Student: The target is a DRBM domain-containing protein from Suillineae, possibly just one domain of it, and the binder is a nanobody.

Target sequence: MLIFSLIDQRMQLNNYLQRRFRSTRDVQLVESATGPAHAQWWTVVVFFRHIEYGRGVGLTKSSATELACQMALQALMQPGAGH

Starting nanobody: QVQLVESGGGLVQAGGSLRLSCAASGFTARVSLRAWFRRAPGKEREFVAYIYSRYDITEYTDSVKGRFTISRDHAKNTVSLQMNSLRPEDTAVYYCAKGDLGPGDLDVYWGQGTRVTVSA

Predicted starting complex, target first:
Amino acid sequence: MLIFSLIDQRMQLNNYLQRRFRSTRDVQLVESATGPAHAQWWTVVVFFRHIEYGRGVGLTKSSATELACQMALQALMQPGAGH
Amino acid sequence: QVQLVESGGGLVQAGGSLRLSCAASGFTARVSLRAWFRRAPGKEREFVAYIYSRYDITEYTDSVKGRFTISRDHAKNTVSLQMNSLRPEDTAVYYCAKGDLGPGDLDVYWGQGTRVTVSA
């Protein structure tokens, strides 16, 4: 069973990008919501240097953001990513 | 095409238990969220619980915490809602939902609903 903490994933992504690429300016988060006001679904997509590295869905903006950042961090940790 | 089928609703006395199931057919996106919503008579549909498919992270609305448990059976592509210590205010039509985030926009699918009635 794999248990992940989603707290601070945006901060962990920023820390990694600063250490590995010395840049956090090239990070863009695109946030959107769909559905009626009482049943909205949030989507967040993370781009680094114009390439999508992560996306998340949640019933709050915060949870969607944390998931998107976690995916992006794992993708950007791959060799050759981010260049 | 994605289809969702709920089952397990019924009539139960307060303090009792029910287990709802939602079977999904069709393709599942890499980023997917499964959820239960409910609509009480005369009210708008409200969130009950969700489970995020990638990490099995769960969240519950405050009024059901400690009483309801959402779970997933990956082999059967089924999401369940175990409802314990039921109260009359839990009376509603319960809907399962699936949010699939593919390369394009989010696609949201809904089941037809299963009625739960909790008598005093």

Where do they meet?

Tutor: Numbering sequentially along each chain, the site spans target strand residues W41, T43 and R55 to G58, helical L67 and M71, and loop residues including F4, L6 and L59. All structures and binding outcomes here are computed rather than measured.

Student: Where does a mutant with L to Y at position 33 and Y to S at position 50 stand against the starting nanobody?

Tutor: Behind it in predicted binding. Originally, L33 in CDR1 rests on target W41, V57, G58 and L59, and Y50 in CDR2 also meets L59. The mutant cannot be placed reliably, so its contacts are unknown. The start remains the parent sequence, on which swaps are made.

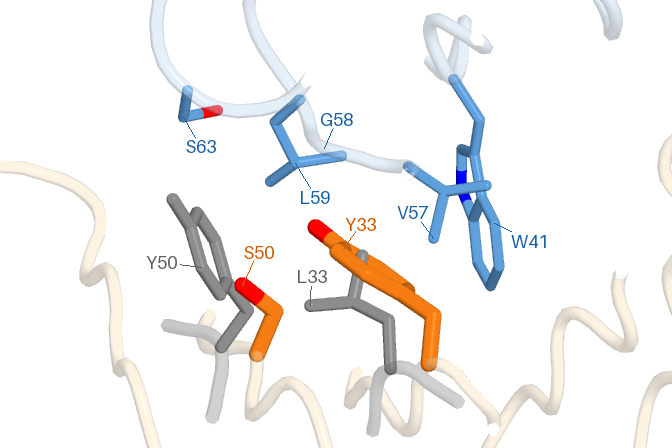
Swaps L to Y at position 33 and Y to S at position 50 near target W41 and L59, with old side chains gray, new ones orange and target residues blue. The close-ups each come from a single predicted structure, whose polar contacts are dashed; the discussion ignores those that don't recur across predictions.

Student: How would V to I at position 31 and D to G at position 105 change engagement?

Tutor: Predicted engagement strengthens, and both swaps carry forward. In CDR1, V31 touches target G56, whereas the longer I31 reaches target R55 and M71. In CDR3, G105 grazes R55 where D105 had no lasting contact, and binder G104 loses its backbone hydrogen bond to R55. Either swap could be responsible.

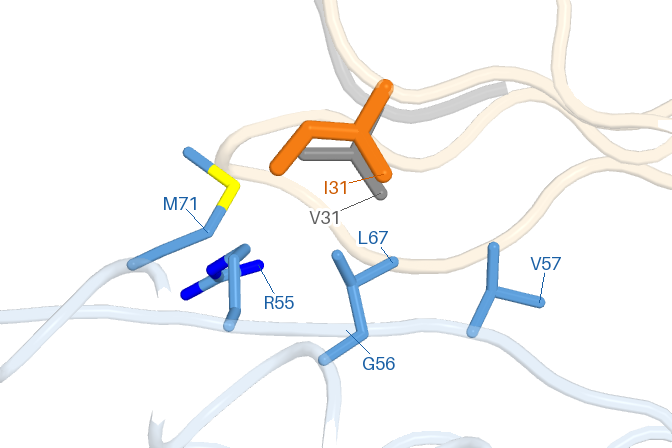
V to I at position 31, with target R55, G56 and M71.

Student: Would you keep I to Y at position 57, P to R at position 103 and D to S at position 107?

Tutor: Keep them; modelled binding improves, making this the parent sequence. Y57 in CDR2 retains target L6 and adds S63, while binder Y55 gains target L67. R103 only brushes target R55, losing the proline's backbone hydrogen bond, and position 107 stays uninvolved. Broader helix coverage may explain the gain.

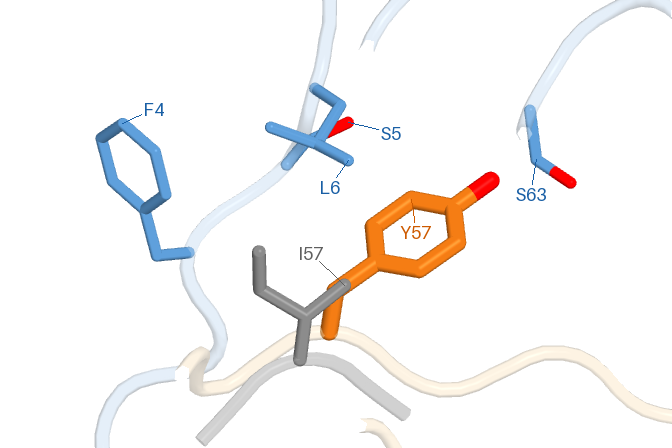
I to Y at position 57, with target L6 and S63.

Student: How would binding shift with D to P at position 56, G to D at position 102 and V to I at position 108?

Tutor: It is predicted to strengthen, so all three stay. Before and after, binder position 56 skims target F4, 102 makes a backbone hydrogen bond to target R55, and 108 leans on target W41. Binder I31 loses target M71, so the contacts leave the gain unexplained.

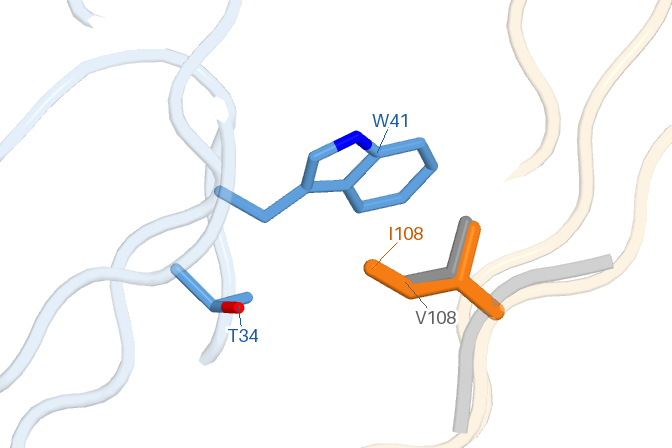
V to I at position 108, with target T34 and W41.

Student: Say we introduce R to M at position 34, G to A at position 99 and R to P at position 103. Gain, loss or no real change?

Tutor: A large predicted loss. Position 34 stays out of contact, and P103 gives up the arginine's salt bridge to target E52. A99 presses on target W41, which glycine only grazed, while binder L106 loses W41. The added methyl may disturb CDR3 there.

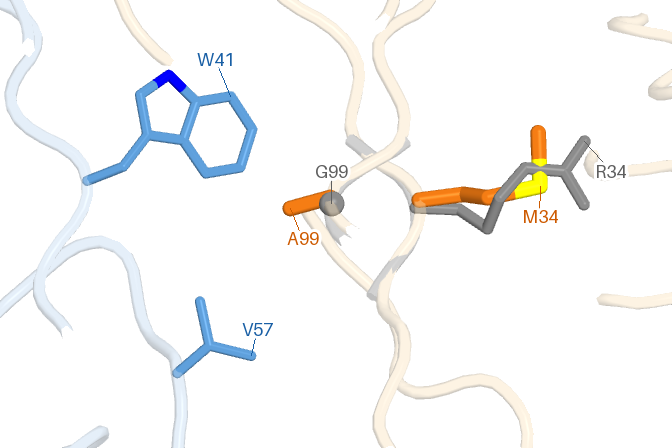
G to A at position 99 and R to M at position 34, with target W41 and V57.

Student: Is a mutant with R to P at position 30 and R to M at position 34 going to bind worse?

Tutor: No, about equally in the prediction, and the parent sequence stays. These CDR1 positions look peripheral: binder R30 gives up only a faint touch on target M71, and neither residue at 34 holds a contact.

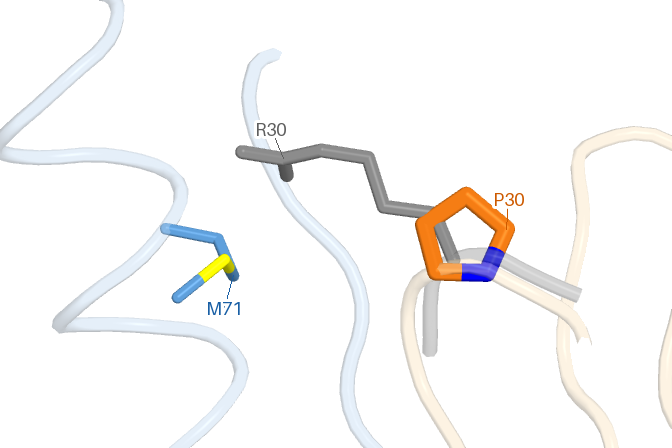
R to P at position 30, with target M71.

Student: Where does the combination of R to M at position 34, S to L at position 53 and R to P at position 103 stand?

Tutor: Level in predicted binding, and it is not adopted. Positions 34 and 53 make no lasting contact. P103 trades the salt bridge with target E52 for a backbone hydrogen bond to target R55. Two of these swaps also featured in the large loss, which casts suspicion on binder A99, although L53 might compensate here.

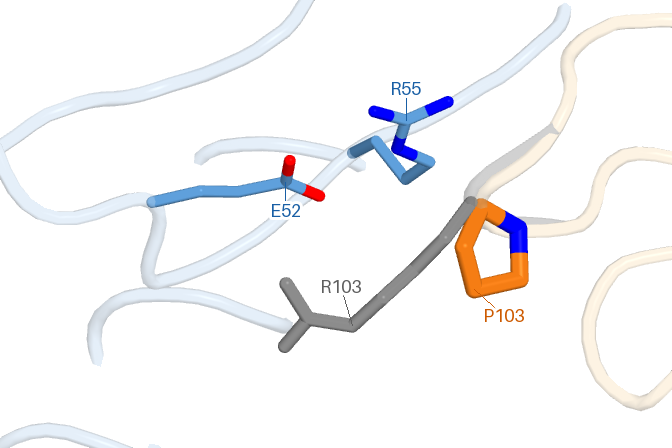
R to P at position 103, with target E52 and R55.

Student: What happens to engagement with R to M at position 30, G to V at position 99 and I to W at position 108?

Tutor: Predicted engagement weakens sharply. In the parent sequence, R30 skims target M71, while G99 and I108 lie by target W41. Larger side chains may crowd that tryptophan, but no trustworthy arrangement emerges to confirm it.

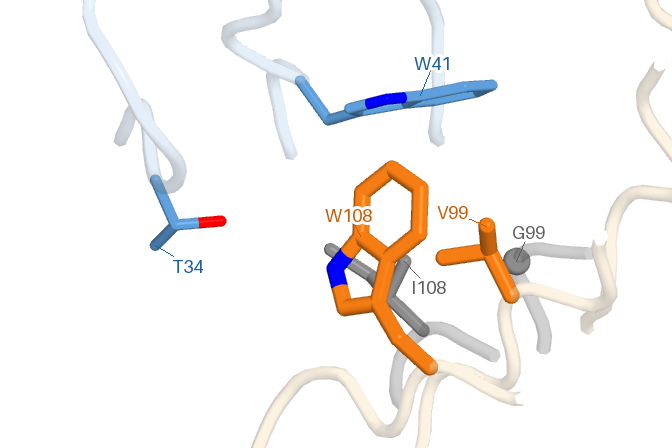
I to W at position 108 and G to V at position 99, with target T34 and W41.

Student: Keep or drop Y to L at position 50, S to L at position 53 and Y to F at position 55?

Tutor: Keep them; computed binding improves, giving a new parent sequence. L50 still lies against target L59, without the tyrosine's hydrogen bonds to that residue's backbone and target S63. F55 holds target L67 and M71 but releases F4, which binder P56 picks up. L53 stays clear. Nonpolar side chains may suit these greasy patches, though no swap is isolated.

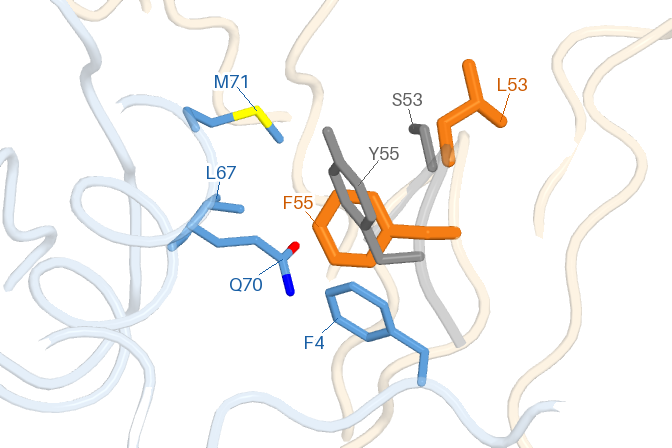
Y to F at position 55 and S to L at position 53, with target F4, L67 and M71.

Student: Which way would binding move with F to W at position 55, A to V at position 97 and I to L at position 108?

Tutor: It is expected to weaken greatly. W55 leaves target M71 and spreads over L6, E66, L67 and Q70, hydrogen bonding to the last. L108 retains target W41, but V97 scarcely meets it, unlike alanine, and binder W110 loses it. A poorer fit there may outweigh the extra helix contacts.

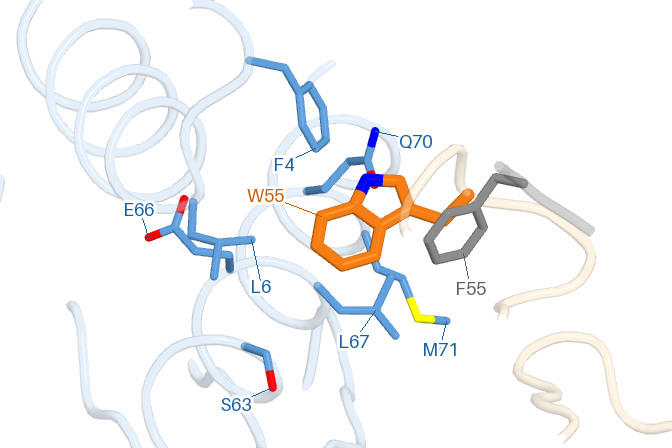
F to W at position 55, with target L67, Q70 and M71.

Student: Suppose we make Y to A at position 52, F to I at position 55 and L to E at position 101. Gain, loss or neither?

Tutor: A large computed loss. Binder Y52 nestles against target V57 and L67 and hydrogen bonds to the V57 backbone; alanine does neither. I55 exchanges target M71 for Q70. E101 loses target G56 but adds a hydrogen bond to T43 and a salt bridge to R55, apparently too little compensation.

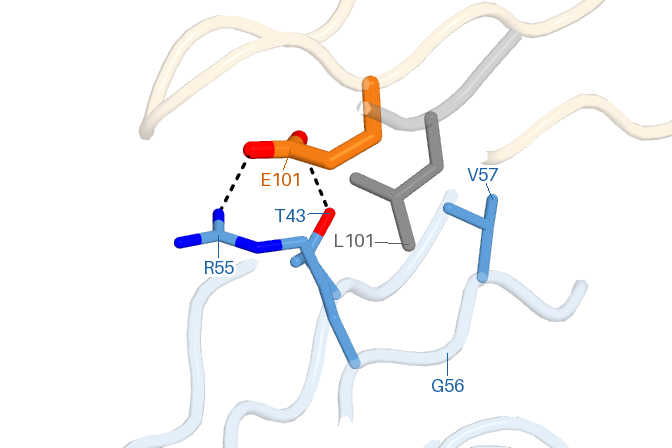
L to E at position 101, with target T43 and R55.

Student: Will binding be worse with R to Y at position 30, L to E at position 101 and G to W at position 104?

Tutor: Yes, worse by prediction. Position 30 still grazes target M71, and W104 loses glycine's light touch on target R55. E101 again bonds to target T43 and R55 while losing G56, suggesting that leucine's nonpolar fit serves these strands better.

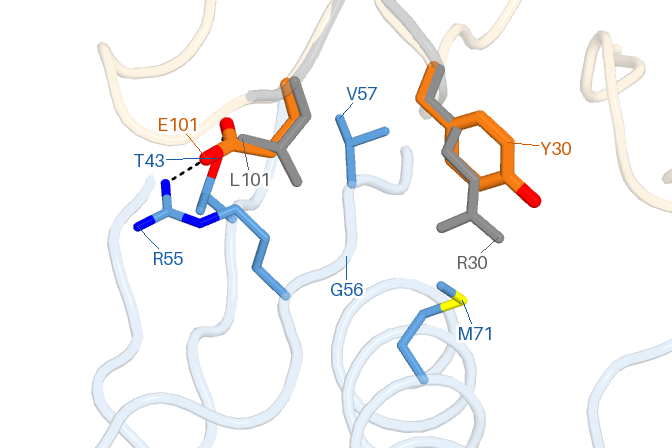
L to E at position 101 and R to Y at position 30, with target T43, R55 and M71.

Student: How does L to S at position 101 with L to M at position 106 compare with the parent sequence?

Tutor: Far behind in modelled binding. Binder L101 covers target T43, R55, G56 and V57; the small serine hydrogen bonds to the first two and abandons the others. M106 extends from target V57 to W41, W42 and T43. Once more, polar bonds seem a poor substitute for leucine, though methionine may share the blame.

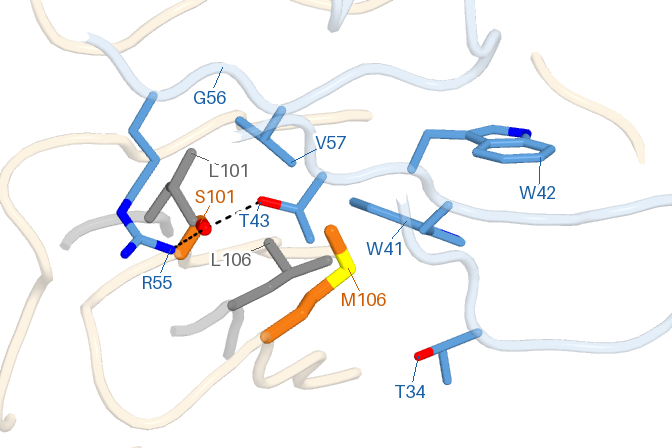
L to M at position 106 and L to S at position 101, with target W41, T43 and R55.

Student: How would engagement respond to L to E at position 53, F to Y at position 55 and R to P at position 103?

Tutor: It weakens in the prediction. Position 53 remains out of contact, and 103 keeps the backbone hydrogen bond to target R55 seen in this parent sequence. Y55 retains target M71 but loses L67, perhaps because its hydroxyl suits that nonpolar surface less.

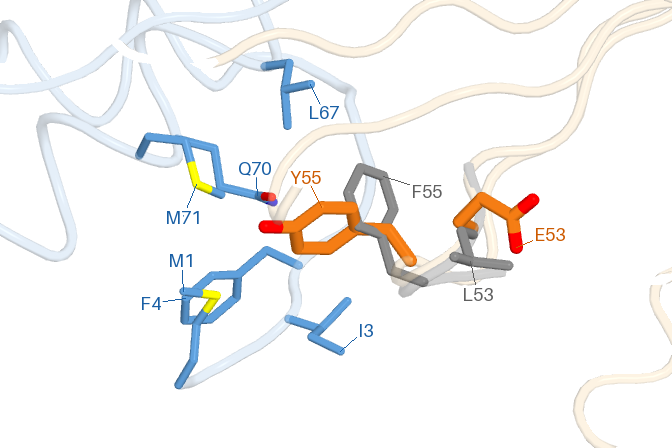
F to Y at position 55 and L to E at position 53, with target L67 and M71.

Student: Would you keep Y to W at position 52, P to R at position 56 and L to M at position 106?

Tutor: Drop them; predicted binding suffers badly. Binder Y52 and L106 normally meet target V57, and P56 sits on target F4. Bulkier CDR2 residues may not fit, but the mutant's placement is too uncertain to tell.

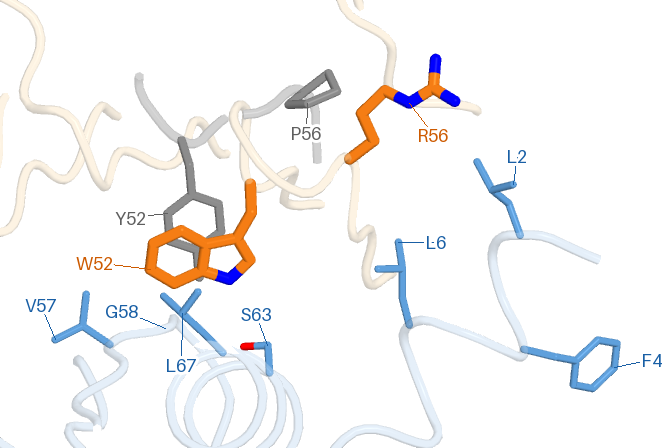
Y to W at position 52 and P to R at position 56, with target F4, V57 and L67.

Student: How would binding shift with A to I at position 35 and Y to V at position 57?

Tutor: It is predicted to weaken greatly. Binder V57 retains target F4 and L6. In CDR1, A35 just brushes target L59, whereas I35 presses on L59 and W41. Meanwhile binder L33, F37 and W110 lose target G58, A39 and W41, respectively, so the added bulk may wedge the surfaces apart.

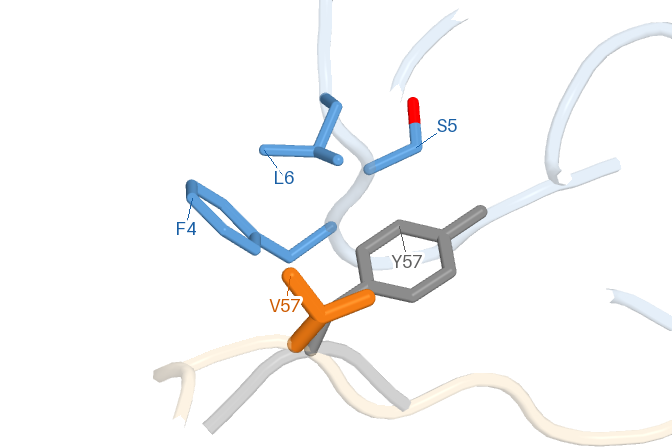
Y to V at position 57, with target F4 and L6.

Student: Which design comes out best overall?

Tutor: The parent sequence that acquired L50, L53 and F55, on top of I31, G105, Y57, R103, S107, P56, D102 and I108. Its predicted binding is far better than the start's, with a confidently modelled interface.

Final sequence: QVQLVESGGGLVQAGGSLRLSCAASGFTARISLRAWFRRAPGKEREFVALIYLRFPYTEYTDSVKGRFTISRDHAKNTVSLQMNSLRPEDTAVYYCAKGDLDRGGLSIYWGQGTRVTVSA

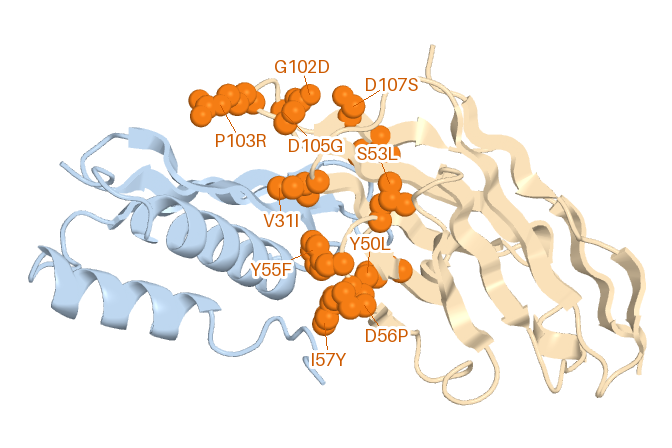
The final complex, with the target pale blue, the binder pale orange and side chains differing from the start as orange spheres.

Student: What does this target want from a binder?

Tutor: The predictions favor close, mostly nonpolar packing. Binder L33, A97, I108 and W110 surround target W41, while binder F37, F47 and L50 cover target L59. In CDR2, they favor aromatic Y52 and F55 against target V57, L67 and M71, with P56 and Y57 over the target's F4 and L6 loop. Position 101 suits a leucine lying across the strands. Hydrogen bonds link binder E44 to target H38, Y52 to the target V57 backbone, and the backbone at 102 and 103 to target R55.

Since swaps come in groups, individual preferences are inferences. Still, the predictions favor keeping binder positions 35, 97 and 99 small, retaining tyrosine at 52, and avoiding polar replacements at 101, even when they add hydrogen bonds.